# Substitutions in a minibinder for holo-[acyl-carrier-protein] synthase

The target is a bacterial holo-[acyl-carrier-protein] synthase.

Target sequence: MTLLGLGTDIVNIKRIEKILSKDKKKFIDKILHCEEKKQKNITANFLSKKFAAKEAFSKALGTGIGGIINFNEIIICNKSSGAPDIKIDKKAQKRVLRKLKVSKAKFFISISDDYPFALATVIISK

Starting binder: GKSLKEFLYHAFDHIVRILAEMGEPVEVEEEEDEDGNKILTIKNDDIRIIIYFDPETEEIYVELEEIN

Folding the sequences together gives this model.
Amino acid sequence: MTLLGLGTDIVNIKRIEKILSKDKKKFIDKILHCEEKKQKNITANFLSKKFAAKEAFSKALGTGIGGIINFNEIIICNKSSGAPDIKIDKKAQKRVLRKLKVSKAKFFISISDDYPFALATVIISK
Amino acid sequence: GKSLKEFLYHAFDHIVRILAEMGEPVEVEEEEDEDGNKILTIKNDDIRIIIYFDPETEEIYVELEEIN
């Protein structure tokens, strides 16, 4: 087993609530991938979990957001079990694999919330 | 408000659950630094993961070390 990266991030949902009350569309467009925008009701809780997950991924990658990967290039979805899963937009996949110096990688994610906080953890492995 | 430092144990739980999903048996330790701040360690023969909360930055830090 080779762990390539590990990241965790915690988000205050109250801060996201304030952003949504002012400039909802701009924030959603910045954070969400187009597939994630299909969600019928985009709440502060929903966005906080996505934001924490994407920050955790960028930390596990070792770059932060903006250099190799942007928020809206990361897709937080669910397995058939209901457990969270993570995918990278096709246009960003090569950049991610090049940064990790591998031909393929596995992404593992866990997400929890206990108001007012949301927490996500990402492990990247070979 | 609700304690950010309590989320240290949530981060710990996330990592243990992911490693279990990957089939990795691990040992865990809990220690305190000189100021009483908790330090959690998850380890096996190959890796050591250290998790702690820094009250000054109000962040949870997770550090990965490869042993082999």
């Amino acid at each position: 087993m080779t762990l390539l990266g590990l990241g965790t991030d915690i988000v205050n949902i109250k801060r996201i609530e304030k952003i949504l009350s002012k400039d909802k569309k701009k924030f959603i467009d910045k954070i969400l991938h187009c597939e994630e925008k299909k969600q019928k009701n985009i709440t502060a809780n929903f966005l906080s979990k996505k934001f924490a997950a994407k920050e955790a991924f960028s930390k596990a990658l070792g770059t932060g957001i903006g250099g190799i990967i942007n928020f809206n290039e990361i897709i937080i979805c669910n397995k058939s079990s209901g457990a969270p899963d993570i995918k990278i937009d096709k246009k960003a996949q090569k950049r991610v694999l090049r940064k990790l110096k591998v031909s393929k990688a596995k992404f593992f994610i866990s997400i929890s919330d206990d108001y007012p906080f949301a927490l996500a953890t990402v492990i990247i492995s070979k | 408000g609700k304690s950010l430092k309590e989320f240290l144990y949530h981060a710990f739980d996330h990592i243990v659950r992911i490693l279990a999903e990957m089939g990795e048996p691990v040992e865990v330790e809990e220690e305190e630094d000189e100021d009483g701040n908790k330090i959690l360690t998850i380890k096996n023969d190959d890796i050591r993961i250290i998790i702690y909360f820094d009250p000054e930055t109000e962040e949870i830090y997770v550090e990965l070390e490869e042993i082999n």

Every structure here is computed, and every binding outcome is inferred from those structures without any measurement.

## Round 1: E21A/I49L

With E21→A/I49→L, predicted affinity falls sharply. On the binder's helix, E21 forms a salt bridge with target K79 and lies against target F108; alanine keeps neither contact. On the binder's third strand, leucine 49 meets target L6 just as isoleucine does. The lost charge pair is therefore the likelier cause, and the starting design remains the baseline.

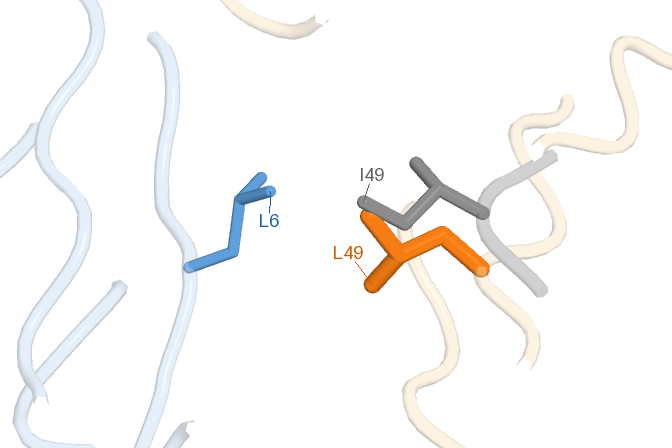
I49→L beside target L6, with the old side chain gray, the new one orange and the target's residues blue. Here and below, any dashes link polar atoms that lie close in one sampled model; the text follows the consensus of the predictions, so the two can differ.

## Round 2: H10W/Y61E

The calculation favors H10→W/Y61→E, which becomes the baseline. Helix residue H10 only grazes target L119, whereas the larger tryptophan hydrogen-bonds to target S112 and covers D113, D114 and F117 through L119. Binder position 61, on the fourth strand, makes no lasting contact as either residue. Elsewhere, binder E59 gains a salt bridge with target K59, and binder L19 and M22 reach target I123, so tryptophan cannot take sole credit.

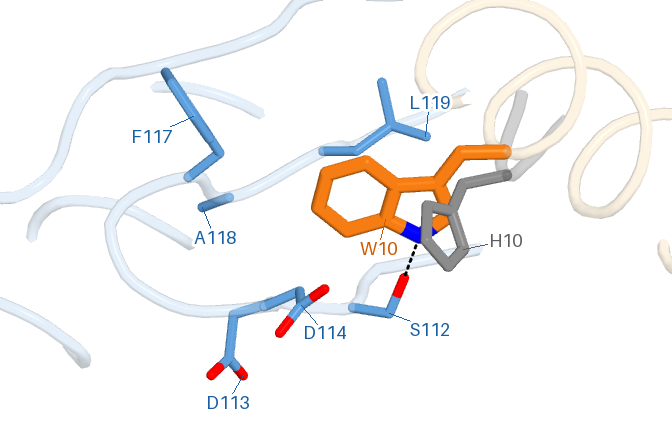
H10→W with target S112, D113, D114, F117, A118 and L119.

## Round 3: E24Y/I49V

E24→Y/I49→V is expected to hurt and is set aside. Binder loop position 24 still rests against target M1, and position 49 against target L6. Valine may fill its space less fully than isoleucine, but the unchanged partners leave the result unexplained.

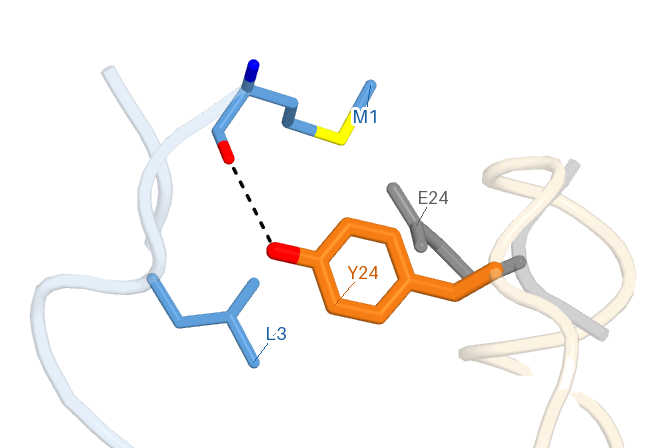
E24→Y near target M1 and L3.

## Round 4: E21W/E59Y

E21→W/E59→Y is strongly disfavored by the calculation. The binder's two glutamates pair with target K79 and K59, and neutral aromatic rings cannot replace those salt bridges. The variant cannot be placed reliably on the target, so neither substitution can be singled out.

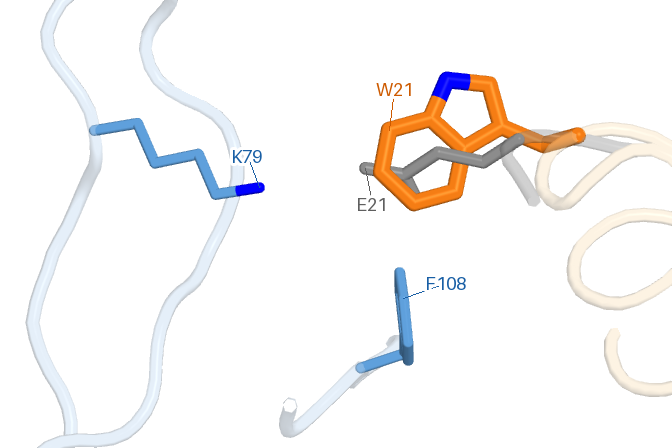
E21→W with target K79 and F108.

## Round 5: H14W/M22L

H14→W/M22→L is expected to give a much weaker binder. From the helix, H14 hydrogen-bonds to target S112, T121 and the backbone of S110. Tryptophan loses these bonds and lies toward target F108 and I123, perhaps because it is too bulky for the original site. Leucine 22 keeps target F108 but trades M1 and I123 for S125. The whole binder shifts, and the baseline stands.

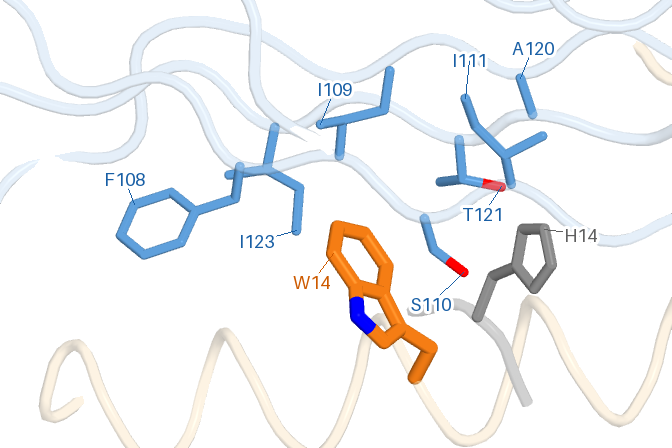
H14→W with target F108, I109, S110, I111, A120, T121 and I123.

## Round 6: I18T/E24R

Predicted affinity falls steeply with I18→T/E24→R. Helix residue I18 sits on a largely nonpolar patch formed by target F108, I109, S110, T121 and I123, which a smaller, polar threonine probably suits poorly. Arginine also reverses the binder's charge beside target M1. No dependable binding arrangement emerges to separate the two effects.

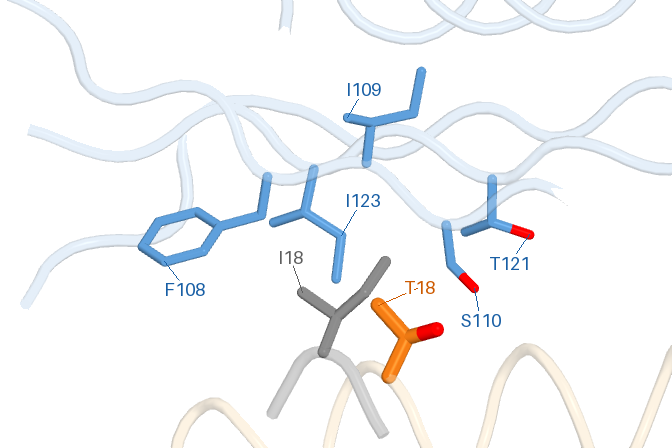
I18→T with target F108, I109, S110, T121 and I123.

## Round 7: H14Y/E24I

H14→Y/E24→I leaves predicted affinity about level, and the baseline is kept. Tyrosine gives up histidine's hydrogen bonds but makes its own to the backbone of target I109, while lying against S110, T121 and I123. That replacement bond may explain why this ring is tolerated. Binder I24 only brushes target M1 and L3.

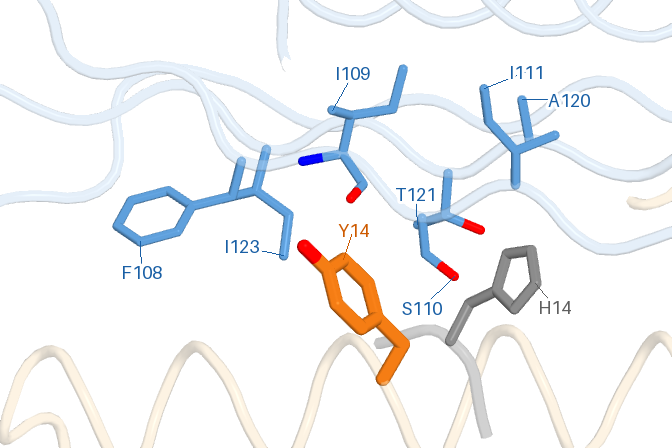
H14→Y with target F108, I109, S110, I111, A120, T121 and I123.

## Round 8: I18L/E24A

The calculation is essentially indifferent to I18→L/E24→A, so neither is adopted. Leucine, as large and nonpolar as isoleucine, covers the same target patch around F108 and I123. Alanine still touches target M1, suggesting that binder position 24 does not need its charge.

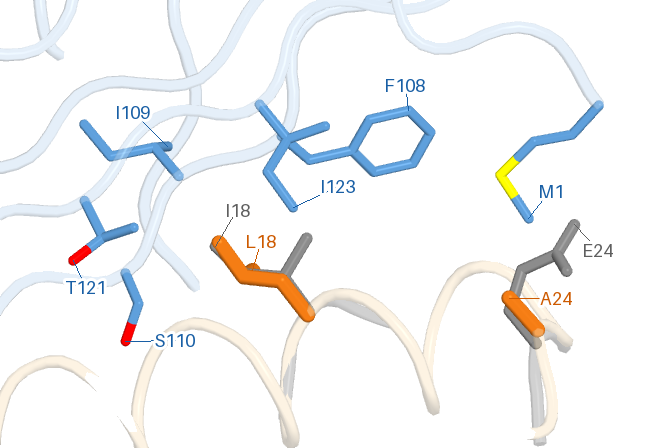
I18→L/E24→A with target M1, F108, I109, S110, T121 and I123.

## Round 9: H14S/I18L

Little change in affinity is predicted for H14→S/I18→L, and the baseline holds. Leucine again preserves the contacts of binder position 18. Serine loses histidine's broad packing but retains a hydrogen bond to target T121, which may be enough in this setting.

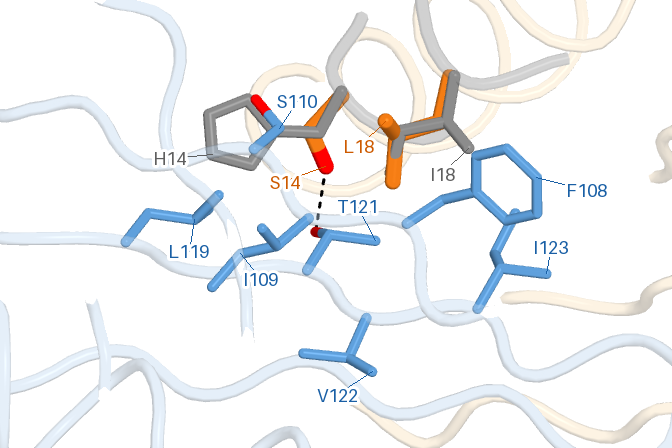
H14→S/I18→L with target F108, I109, S110, L119, T121, V122 and I123.

## Round 10: I15W/L64V

I15→W/L64→V is expected to hurt badly. In the baseline, helix residue I15 leans on target L6, and L64, on the binder's fourth strand, meets target L3 and G5. Tryptophan could crowd the first site and valine could underfill the second, but the predicted complex is too uncertain to confirm either.

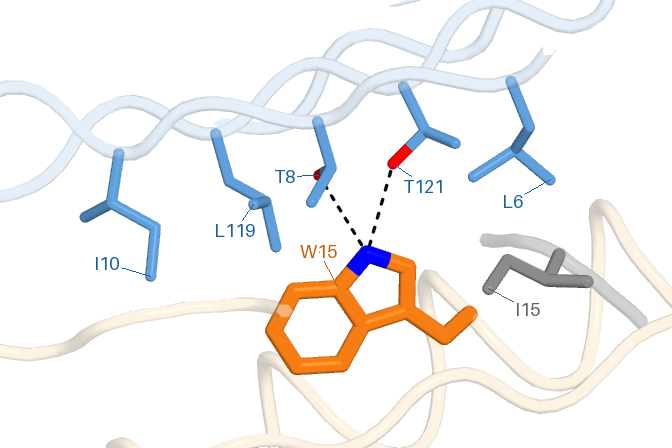
I15→W with target L6, T8, I10, L119 and T121.

## Round 11: H14I/E59K

H14→I/E59→K makes for a far weaker predicted binder. Isoleucine touches target L119 and T121, but its side chain cannot hydrogen-bond. Lysine at binder position 59 loses the salt bridge to target K59, whose charge it now shares. Binder I18 also slips off target F108 and I109. Either substitution could be responsible.

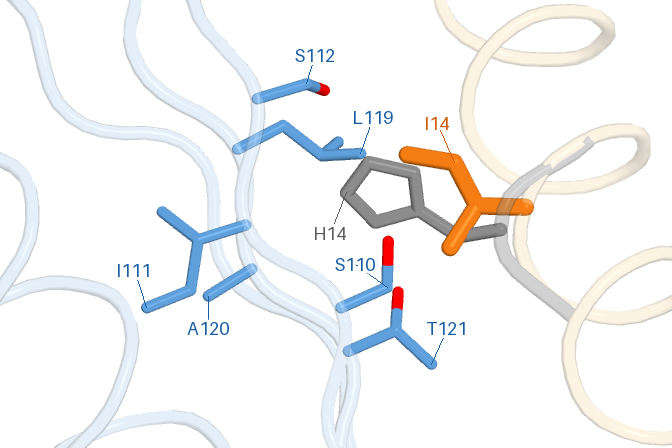
H14→I with target S110, I111, S112, L119, A120 and T121.

## Round 12: W10D/E24I

Predicted affinity rises with W10→D/E24→I, and this variant becomes the baseline, retaining E61. Aspartate surrenders tryptophan's hydrogen bond and packing, merely grazing target L119, while isoleucine offers target M1 a nonpolar partner. Binder K2 loses its salt bridge with target D114.

In exchange, binder L4 settles onto target I10 and F117, and binder F7 onto D114, restoring contacts lost in round 2. A smaller residue at position 10 may let this end of the helix seat better, though neither substitution is tested alone.

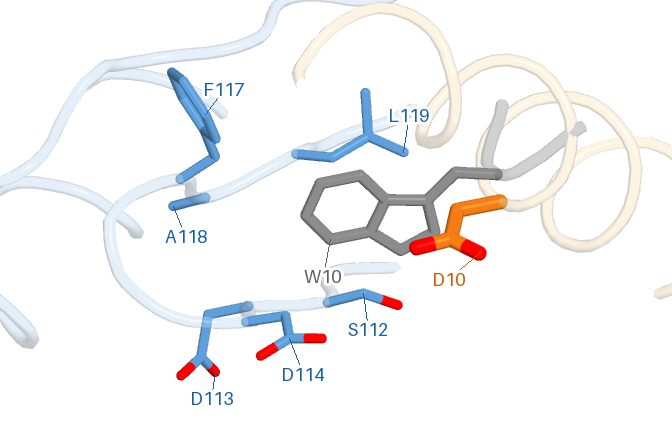
W10→D with target S112, D113, D114, F117, A118 and L119.

## Round 13: K2A/E21M

The calculation disfavors K2→A/E21→M. Binder loop residue K2 has little hold on the target by now, and alanine still touches target D114. Methionine 21 loses both the salt bridge to target K79 and the contact with F108. As in round 1, removing this glutamate is the more plausible cause.

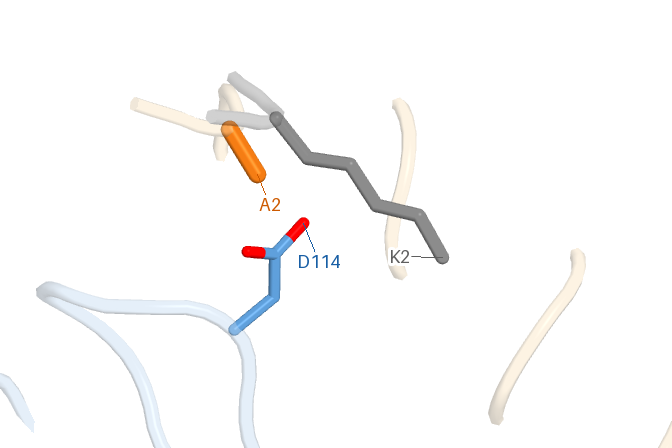
K2→A beside target D114.

## Round 14: H14S/I18L

On the current baseline, H14→S/I18→L is expected to weaken binding and is dropped. Serine again keeps only the bond to target T121, and leucine covers the F108 patch. This time, binder E21 loses contact with target F108, and binder M22 with target L3. The same pair was neutral in round 9, so its effect appears to depend on the surrounding sequence.

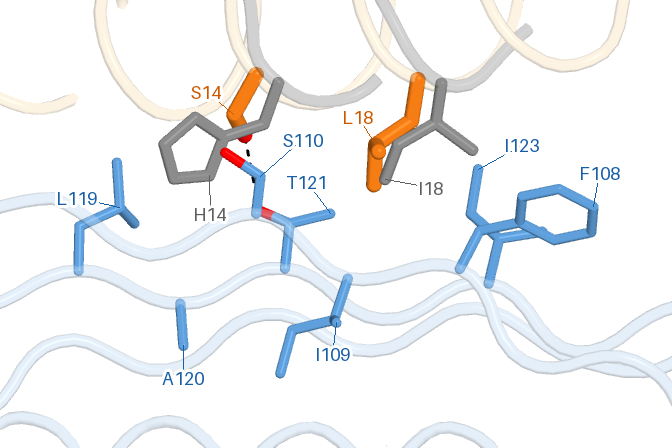
H14→S/I18→L with target F108, I109, S110, L119, A120, T121 and I123.

## Round 15: D10W/E66R

D10→W/E66→R lowers predicted affinity. Tryptophan recovers its bond to target S112 and much of its packing, while arginine exchanges a light touch on target L3 for others on L4, G5, L6 and A60. The binder shifts, its L4 leaving target I10 and F117 and its F7 leaving I10. Tryptophan may compete with this nonpolar packing, although arginine could also contribute.

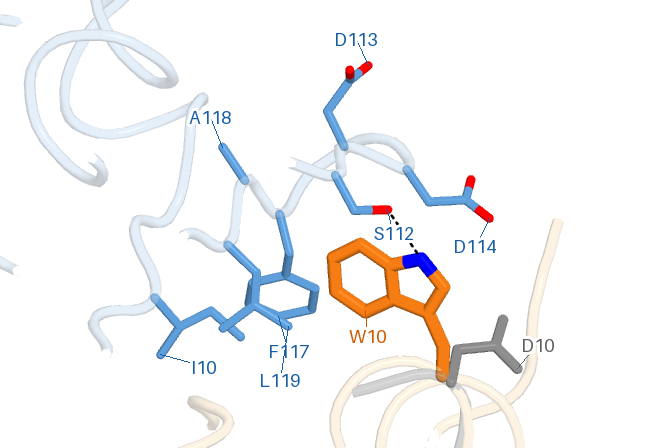
D10→W with target I10, S112, D113, D114, F117, A118 and L119, the old binder overlaid on the new pose.

## Round 16: R17Q/L64N

A weaker binder is expected from R17→Q/L64→N. Helix residue R17 hydrogen-bonds to target S110, whereas the shorter glutamine finds no stable partner. Asparagine 64 replaces leucine's packing on target L3, G5 and L6 with hydrogen bonds to the backbone of target L6 and K59. These apparently do not offset the combined losses.

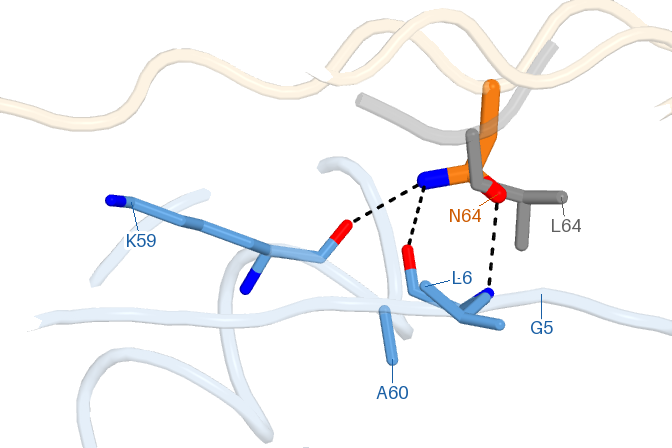
L64→N with target G5, L6, K59 and A60, the old binder overlaid on the new pose.

## What the predictions favor

The best design comes from round 12 and differs from the start by H10→D/E24→I/Y61→E. Its interface is confidently modelled, and it is predicted to bind more strongly than the starting design.

Final binder: GKSLKEFLYDAFDHIVRILAEMGIPVEVEEEEDEDGNKILTIKNDDIRIIIYFDPETEEIEVELEEIN

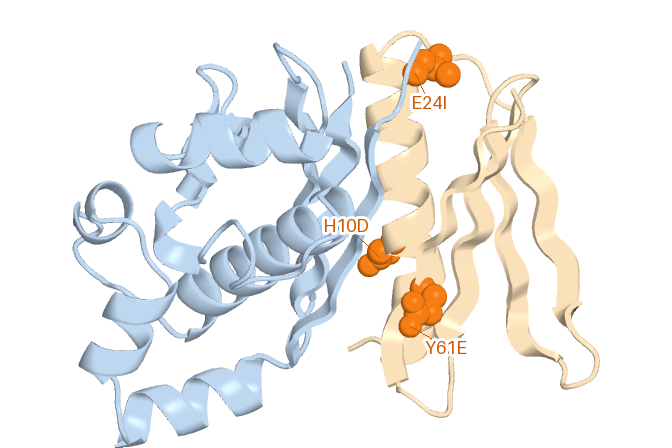
The final complex, with the target pale blue, the binder pale orange and the side chains that differ from the start as orange spheres.

Because substitutions come in pairs, preferences at single positions are inferences. The predictions favor nonpolar side chains across the target's strands: binder L4 and F7 at target I10 and F117, binder I18, L19 and M22 around target F108 and I123, and binder I15, I49, V62 and L64 around target L6. Binder I24 suits target M1, although that position tolerates alanine.

Polar partners matter too. The calculation favors glutamates at binder positions 21 and 59, facing target K79 and K59, and arginine at 17, reaching target S110. Histidine is the most dependable choice at 14, bonding to target S110, S112 and T121; tyrosine and serine are each tolerated in one setting.

The changes to avoid are removing either glutamate, losing all hydrogen bonding at 14, enlarging 15, and putting smaller or polar residues at 18 or 64. At position 10, the best design carries a small residue that makes little contact, so a side chain's extra contacts must be weighed against what its neighbours lose.